Antibody Fv against a bacterial DUF4325 domain-containing protein: what each swap does at the interface

Target, DUF4325 domain-containing protein (the sequence may be one domain of it): MAVLPMLKINIKKEFREDYLSRAAGEKLRSKILEARQRGERVELDFSGVTIASVSFFDEGIAKLAEQGWTKKKFEESVHLKDLQARDKILLQEICENRGLV
Starting Fv, heavy chain (HC) and light chain (LC): VH: EVQLQQFGAELVKPGASVKISCKASGYTFTNYLMDWVKQSHGKSLEWIGDILTEDDDMVYNQKFKGKATLTVDKSSSTAYMELRSLTSEDTAIYYCARSRLLKFVHWGQGTSVTVSS VL: DIVMTQSPSSLSVSAGEKVTMSCKSSQSLNLGSSGNPPVAWYQQKPGQPPKLLISGATKRASGVPDRFTGSGSGTDFTLTISSVQAEDLAVYYCQNADVLPRTFGAGTKLELK

Co-folded model of the target and the binder:
């Protein structure tokens, strides 16, 4: 079992005050895809993010389904650090809506 | 069928508190957020806050912090909202609602709270 | 907070007429690739709770008649009723369904002449 290198992204630091938008989500998705292409796993650190948005999660994560990603591939490729329980529920609803299953 | 049951009307005096209930049925209560919405006569709808029924994790609209307290009883699938230090500005219909994707899919019938001296 | 501004505050029309009502958000709710803007519309008939009518700015909820059409993008959203029926007498609210706090417009009251 190989251990892939880990790219760490602090959401609040990376996106500052823009972490609620689709534009921020698009940038996040691009970073995830680029890291995967390099053979890296990604840690998304949600420390300091109190309220996540439909736009950010849909564009940044759930739209990975458009690249053929499944829930299994997502979980193997991405670690979600410090995501609040309410945001986990929202993200799951958004992923279900997009077919990232 | 998802149902959110609210009761009646409450007539209360200024300065008192009231606790209103919302009994859920037709779904797994602990899998969803429960939201509360205020509608004052002649005014729009205002979101009060929500509670994650499994963990008792609450988020309040800043406008209602200190006014409203949200709780649940998982064994009876019932959500509660307590309003304290009532004034005439608290006279309204209060709805519970179940949300999905931040929109309100199911609504209770509302509880009318009237604050009068 | 995202402010949702509805206009007009009321409409008075005859049955069978087409009505259009507006909802404007204080910031864009439609960014990036095509998708369903996170805007909801509710219908509230006298003495009843609100009922979800439109989600994603354009998608009718289950059981909502075809005469109801949602549209718009960016900051400008509309609800259109192509041929008003007597049972459509209600107040219509739009809602920011994107971020917290959840915010509603002040409503457009539809009255029949």
């Amino acid at each position: 079992m190989a251990v892939l290198p880990m790219l760490k992204i602090n959401i609040k630091k990376e996106f500052r005050e823009d972490y609620l938008s689709r534009a921020a989500g698009e940038k996040l998705r691009s970073k995830i895809l680029e890291a995967r292409q390099r053979g890296e796993r990604v840690e998304l650190d949600f420390s300091g993010v109190t309220i996540a948005s439909v736009s950010f999660f849909d564009e940044g994560i759930a739209k990975l389904a458009e690249q053929g990603w499944t829930k299994k591939k997502f979980e193997e490729s991405v670690h979600l650090k410090d995501l609040q329980a309410r945001d986990k529920i929202l993200l799951q609803e958004i992923c279900e809506n997009r077919g990232l299953v | 069928e998802v149902q959110l049951q609210q009761f009646g009307a409450e007539l209360v005096k200024p300065g008192a508190s009231v606790k209103i209930s919302c009994k859920a049925s037709g779904y797994t209560f602990t899998n969803y957020l429960m939201d509360w919405v205020k509608q004052s006569h002649g005014k729009s709808l205002e979101w009060i806050g929500d509670i994650l029924t499994e963990d008792d994790d609450m988020v309040y609209n800043q406008k209602f912090k200190g006014k409203a307290t949200l709780t649940v009883d998982k064994s009876s699938s019932t959500a509660y909202m307590e309003l304290r230090s009532l004034t005439s500005e608290d006279t309204a219909i209060y709805y519970c609602a179940r949300s999905r994707l931040l929109k309100f899919v199911h609504w209770g019938q509302g509880t009318s709270v009237t604050v009068s001296s | 907070d995202i402010v949702m501004t509805q206009s007009p505050s009321s409409l008075s029309v005859s049955a069978g007429e087409k009505v259009t009502m507006s909802c404007k958000s204080s910031q864009s709710l439609n960014l990036g690739s095509s998708g369903n803007p996170p805007v909801a519309w509710y219908q509230q008939k006298p003495g009843q709770p609100p009922k979800l009518l439109i989600s994603g700015a354009t998608k009718r909820a289950s059981g909502v008649p075809d005469r109801f059409t949602g549209s718009g993008s960016g900051t400008d959203f509309t609800l259109t009723i192509s041929s008003v029926q007597a049972e459509d007498l209600a107040v219509y609210y739009c809602q920011n369904a994107d971020v917290l706090p959840r915010t509603f417009g002040a409503g457009t009251k539809l009255e029949l002449k």

Residues are numbered sequentially along each chain as shown. Nothing here has been tested at the bench: the structures and the effects on binding are all computed.

The site is mostly helical and heavily charged. Target R22, K63, R86 and R98 supply positive charge, while E59, E66, E93 and E96 supply negative charge. Between them lies a small patch formed by loop residues A52 and S53 with V54, S55 and L90. In the starting model, HC D50 and HC R100 form salt bridges with target R86 and E96. HC L102 sits against V54 and L90, and LC D98 hydrogen-bonds to V54 and S55. Each variant below carries one swap on the running best, meaning the best design so far.

1. LC L31A, in CDR-L1. Binding-wise, the L31A variant is predicted to be improved, so it becomes the running best. In the starting design, the L31 side chain rests against target R22. Alanine gives up that contact, but its backbone now hydrogen-bonds to target R22 and K63. A likely reason is that a greasy leucine gains little beside a charged arginine, while a small residue leaves room for the backbone to get close.

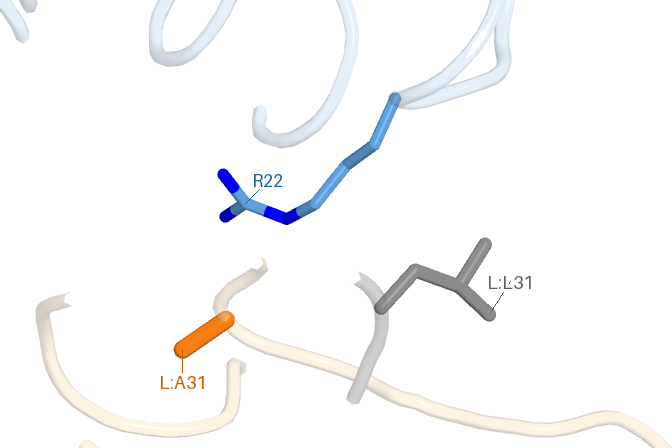
Close-up of LC L31A with target R22, the old binder laid onto the new pose; the old side chain is gray, the new one orange and the target residue blue. Each close-up shows one of several predicted models, with close polar atoms joined by dashes; some don't hold up in repeat predictions, and the text doesn't count them.

2. HC L101A, in CDR-H3. With L101A installed, the binder is expected to prove equivalent, and the running best stays as it is. Leucine packs against target E93, I94 and N97, and its backbone hydrogen-bonds to E93. Alanine loses the packing and keeps the backbone bond, while LC P38 picks up contact with target V54. The leucine side chain may therefore add little here, since much of its surroundings is polar.

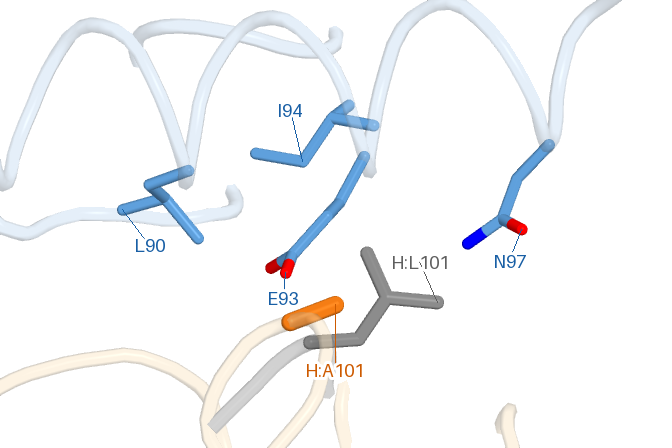
Close-up of HC L101A with target L90, E93, I94 and N97.

3. LC A31Q, back at the CDR-L1 position of the first swap. With A31Q in place, the binder plausibly binds the target worse, according to the model, and alanine stays. The glutamine side chain does reach target R22, both hydrogen-bonding to it and packing against it. In exchange, the residue's backbone bonds to R22 and K63 disappear. The extra bulk probably costs more than the new polar contact returns.

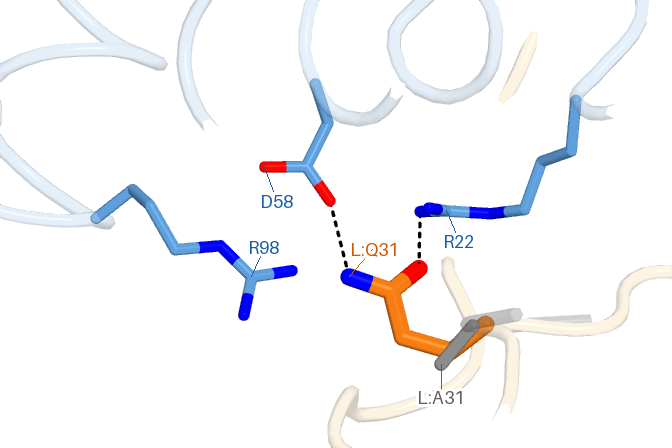
Close-up of LC A31Q with target R22, D58 and R98.

4. HC L33V, in CDR-H1. The L33V change seems to do nothing to predicted binding, and it isn't carried forward. Leucine packs on target R86, whereas the shorter valine only grazes I89. Both are greasy side chains at the edge of a charged residue, so the lost packing was perhaps worth little.

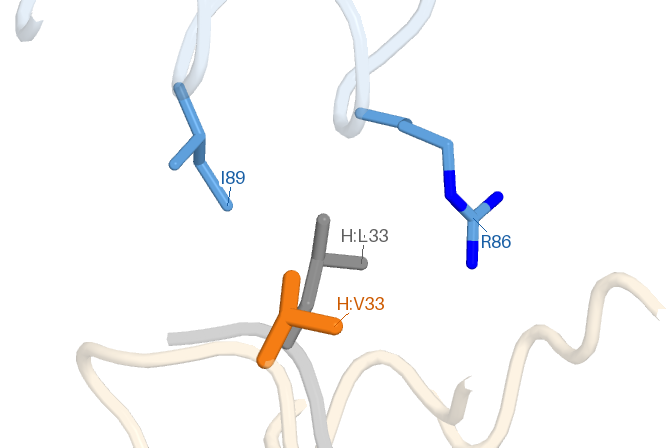
Close-up of HC L33V with target R86 and I89.

5. HC D57E, in CDR-H2. If the binder undergoes D57E, its complex with the target is predicted to form about as readily, and D57 is kept. The aspartate's backbone hydrogen-bonds to target R86. With glutamate that bond is gone, leaving only slight contact with Q84, A85 and R86. Both residues carry a negative charge, which suits a site next to an arginine and may explain why the loss is not felt.

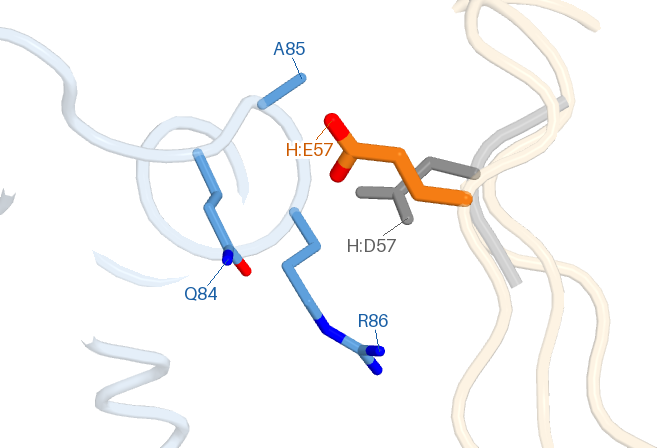
Close-up of HC D57E with target Q84, A85 and R86.

6. LC A97E, in CDR-L3. Binding-wise, the A97E variant is predicted to be badly impaired, and it is dropped. The contacts don't explain the size of the fall: alanine and glutamate alike make only marginal contact with target V54. Glutamate is larger and charged, so it may disturb the loop around it, but the model doesn't show that directly.

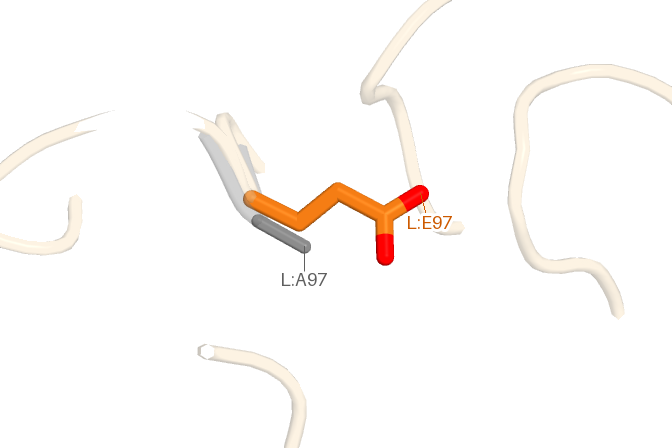
Close-up of LC A97E; no target residue is close enough to be drawn.

7. HC L102R, in CDR-H3. With L102R installed, the binder is expected to prove inferior, so leucine stays. Arginine still packs on target V54 and L90, and its side chain adds a hydrogen bond to the backbone of A52. Nearby, LC D98 gains a bond to the V54 backbone, but LC L100 loses its packing on A52. The likeliest objection is to placing a long, fully charged side chain against a largely greasy patch.

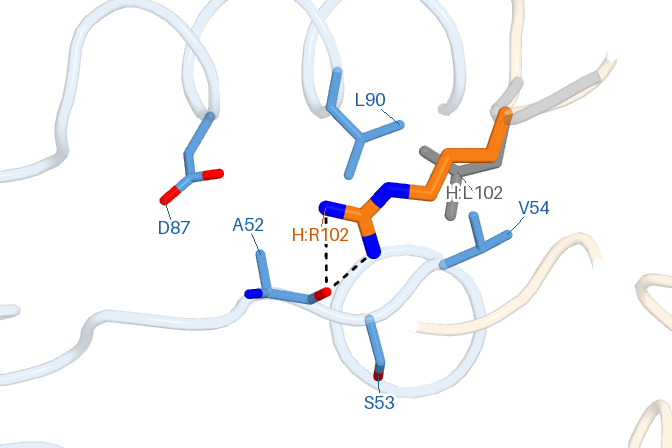
Close-up of HC L102R with target A52, S53, V54, D87 and L90.

8. HC Y32H, in CDR-H1. With Y32H in place, the binder plausibly binds the target better, by the model's estimate, and the swap joins LC L31A in the running best. Neither tyrosine nor histidine makes a steady contact with the target, so the interface offers no explanation. Any benefit would have to be indirect, and this is a result to treat with caution.

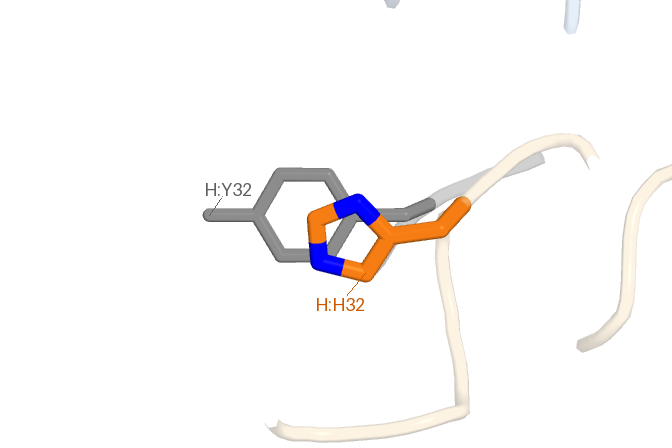
Close-up of HC Y32H; no target residue is close enough to be drawn.

9. LC G32S, in CDR-L1. The G32S change seems to hurt predicted binding, and glycine stays. Glycine makes only light contact with target R22, E59 and K63. Serine forms a hydrogen bond with R98, but its neighbors pay for it: LC A31 and LC S34 both lose backbone bonds to K63, and S34 also loses its bond to E66. Even a small added side chain may be enough to shift this tightly fitted loop.

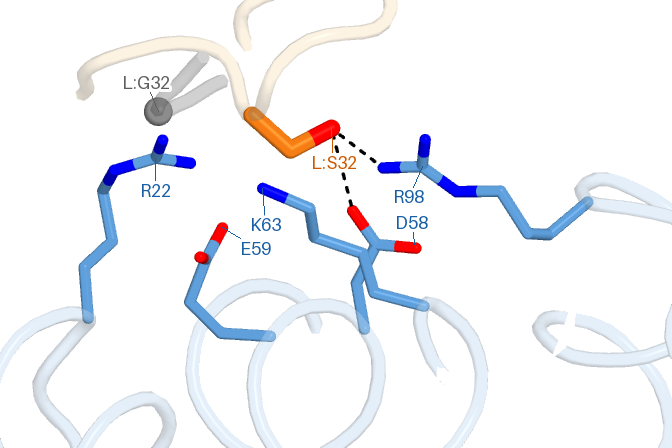
Close-up of LC G32S with target R22, D58, E59, K63 and R98.

10. LC A31V, in CDR-L1. If the binder undergoes A31V, its complex with the target is predicted to form less readily, so alanine holds its place. Valine packs on target R22 and keeps the backbone bond to K63, but it loses the backbone bond to R22. LC S34 also loses its backbone bond to K63. As with leucine and glutamine here, added bulk seems to be a poor trade.

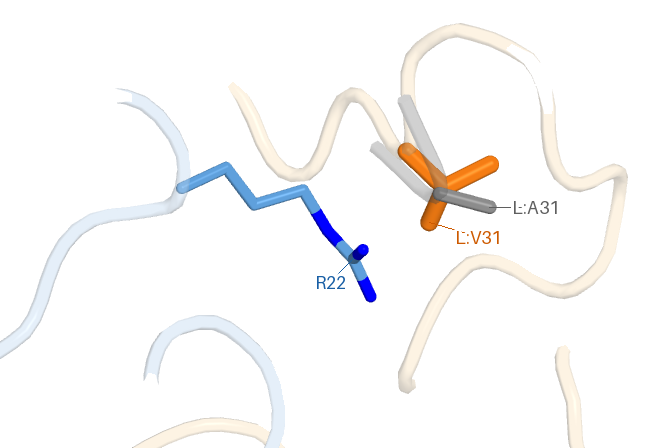
Close-up of LC A31V with target R22.

11. LC V99I, in CDR-L3. Binding-wise, the V99I variant is predicted to be unchanged, and valine is kept. Both side chains pack on target S53. Isoleucine is just slightly larger and equally greasy, so a similar result is unsurprising.

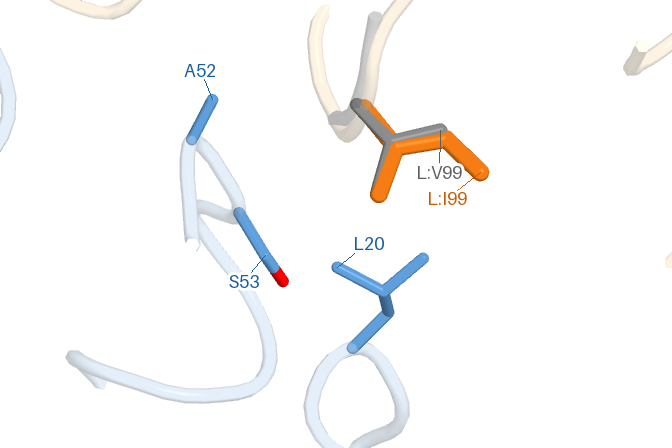
Close-up of LC V99I with target L20, A52 and S53.

12. LC D98L, in CDR-L3. With D98L installed, the binder is expected to prove far inferior, and the swap is rejected. Aspartate hydrogen-bonds to target V54 through its backbone, and to S55 through its side chain. With leucine, the model no longer settles on a reliable arrangement, so the new contacts can't be read. Leucine's side chain cannot hydrogen-bond, which probably accounts for much of the damage.

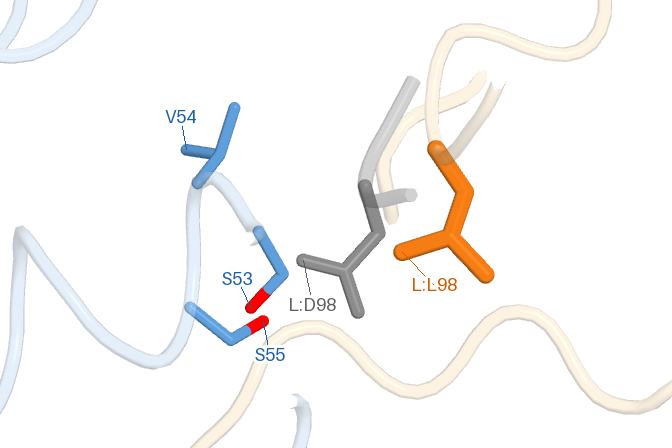
Close-up of LC D98L with target S53, V54 and S55.

13. HC N31R, in CDR-H1. With N31R in place, the binder plausibly binds the target just as well, in the model's view, and asparagine stays. Both residues make only glancing contact with target I89. The added positive charge finds no partner, which fits the flat result.

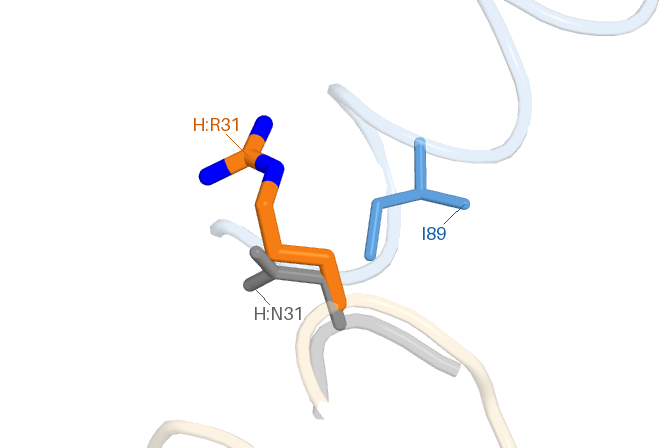
Close-up of HC N31R with target I89.

14. LC A31G, in CDR-L1. The A31G change seems to do nothing to predicted binding, and alanine is retained. Glycine's backbone bonds to target R22 and R98, where alanine's bonds to R22 and K63. LC S34 loses its backbone bonds to K63 and R98. Glycine is small too, so the loop can probably still sit close, even with its bonds rearranged.

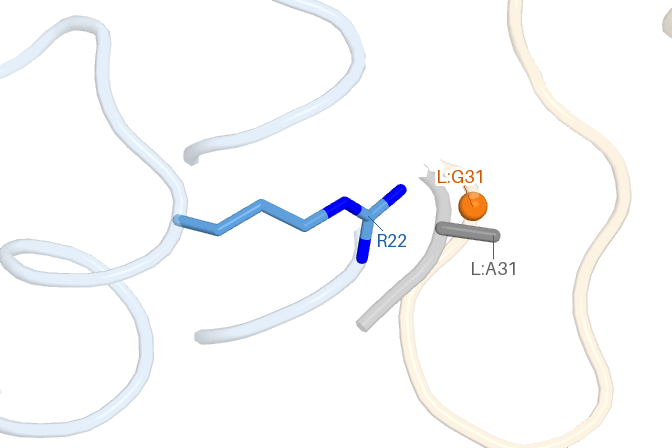
Close-up of LC A31G with target R22.

15. HC L102H, in CDR-H3. If the binder undergoes L102H, its complex with the target is predicted to form more readily, so histidine enters the running best. Leucine packs on target V54 and L90. Histidine keeps both contacts, also packs on A52, and hydrogen-bonds to the A52 backbone through its side chain. Arginine made a similar bond at this position without benefit, so the bond alone is not the answer. Histidine's flat, compact ring may suit the patch better than a long charged chain.

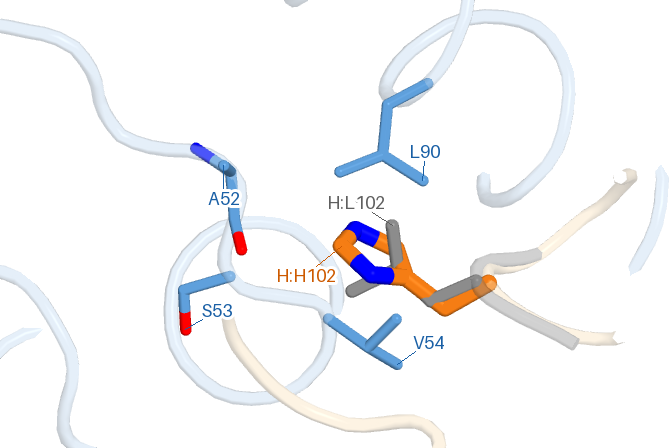
Close-up of HC L102H with target A52, S53, V54 and L90.

16. LC D98N, in CDR-L3. Binding-wise, the D98N variant is predicted to be impaired, and aspartate stays. Asparagine keeps the backbone pairing with target V54 and the side-chain bonds to S55, but loses the side-chain bond to the V54 backbone. LC S34 also loses its backbone bond to K63. The two side chains are nearly the same size, so the missing negative charge is a plausible cause.

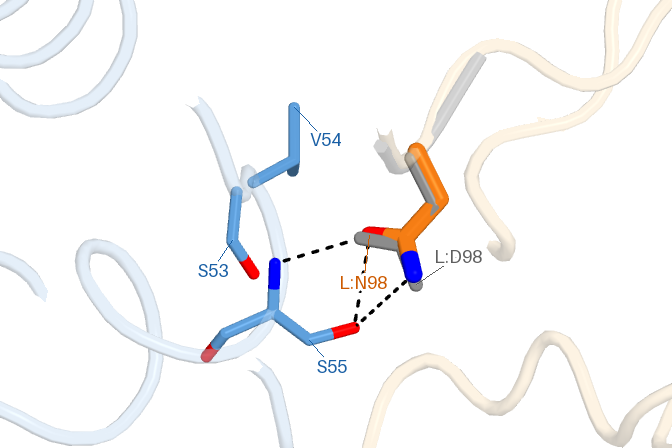
Close-up of LC D98N with target S53, V54 and S55.

17. LC S34D, in CDR-L1. With S34D installed, the binder is expected to prove inferior, and serine stays. Serine hydrogen-bonds to target E66 and R98 through its side chain, and to K63 and R98 through its backbone. Aspartate replaces all of this with a salt bridge to R98. LC S33 gains a bond to E66, but LC A31 loses its backbone bonds to R22 and K63. A negative charge near E66 is probably unwelcome as well.

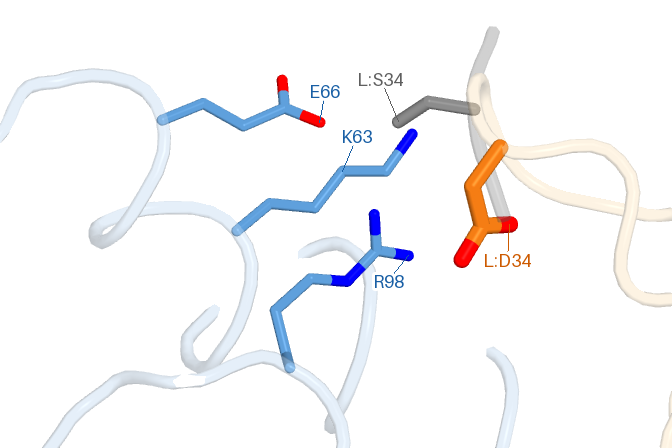
Close-up of LC S34D with target K63, E66 and R98.

The best design overall carries LC L31A, HC Y32H and HC L102H, and is predicted to bind far better than the start: VH: EVQLQQFGAELVKPGASVKISCKASGYTFTNHLMDWVKQSHGKSLEWIGDILTEDDDMVYNQKFKGKATLTVDKSSSTAYMELRSLTSEDTAIYYCARSRLHKFVHWGQGTSVTVSS VL: DIVMTQSPSSLSVSAGEKVTMSCKSSQSLNAGSSGNPPVAWYQQKPGQPPKLLISGATKRASGVPDRFTGSGSGTDFTLTISSVQAEDLAVYYCQNADVLPRTFGAGTKLELK

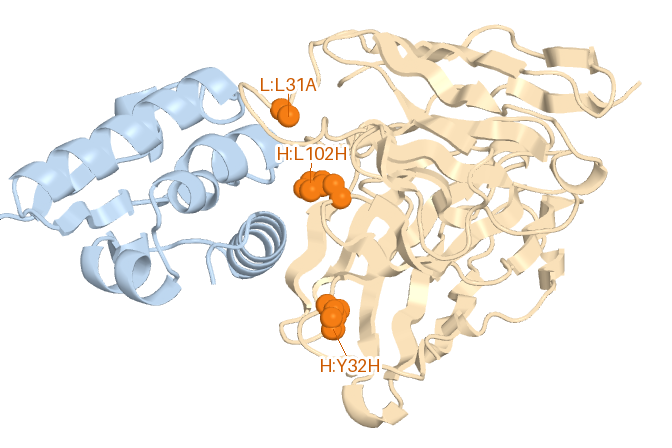
The whole final complex, with the target pale blue, the binder pale orange and the side chains that differ from the start shown as orange spheres.

What this target wants from a binder, as far as the predictions go:

In CDR-L1, they favor a small residue at LC 31. Alanine and glycine come out level, while leucine, valine and glutamine all do worse. Keep LC G32 and LC S34 too, because swaps there break up the bonds this loop makes to target K63 and E66.

In CDR-L3, LC D98 looks like the firmest requirement. It needs a side chain that hydrogen-bonds and, apparently, a negative charge: asparagine is worse and leucine far worse. Avoid glutamate at LC 97. A greasy residue at LC 99 is enough, whether valine or isoleucine.

In CDR-H3, HC 102 favors histidine, which can pack and hydrogen-bond at once. Leucine is acceptable, and arginine is best avoided. HC L101 can shrink to alanine with little expected change.

HC D50 and HC R100 pair with target R86 and E96. Opposite charges make them sensible to keep, though no swap tests either one. HC 31, 33 and 57 tolerate the single changes tried. HC Y32H is favored for reasons the contacts don't reveal, so it teaches the least about the site.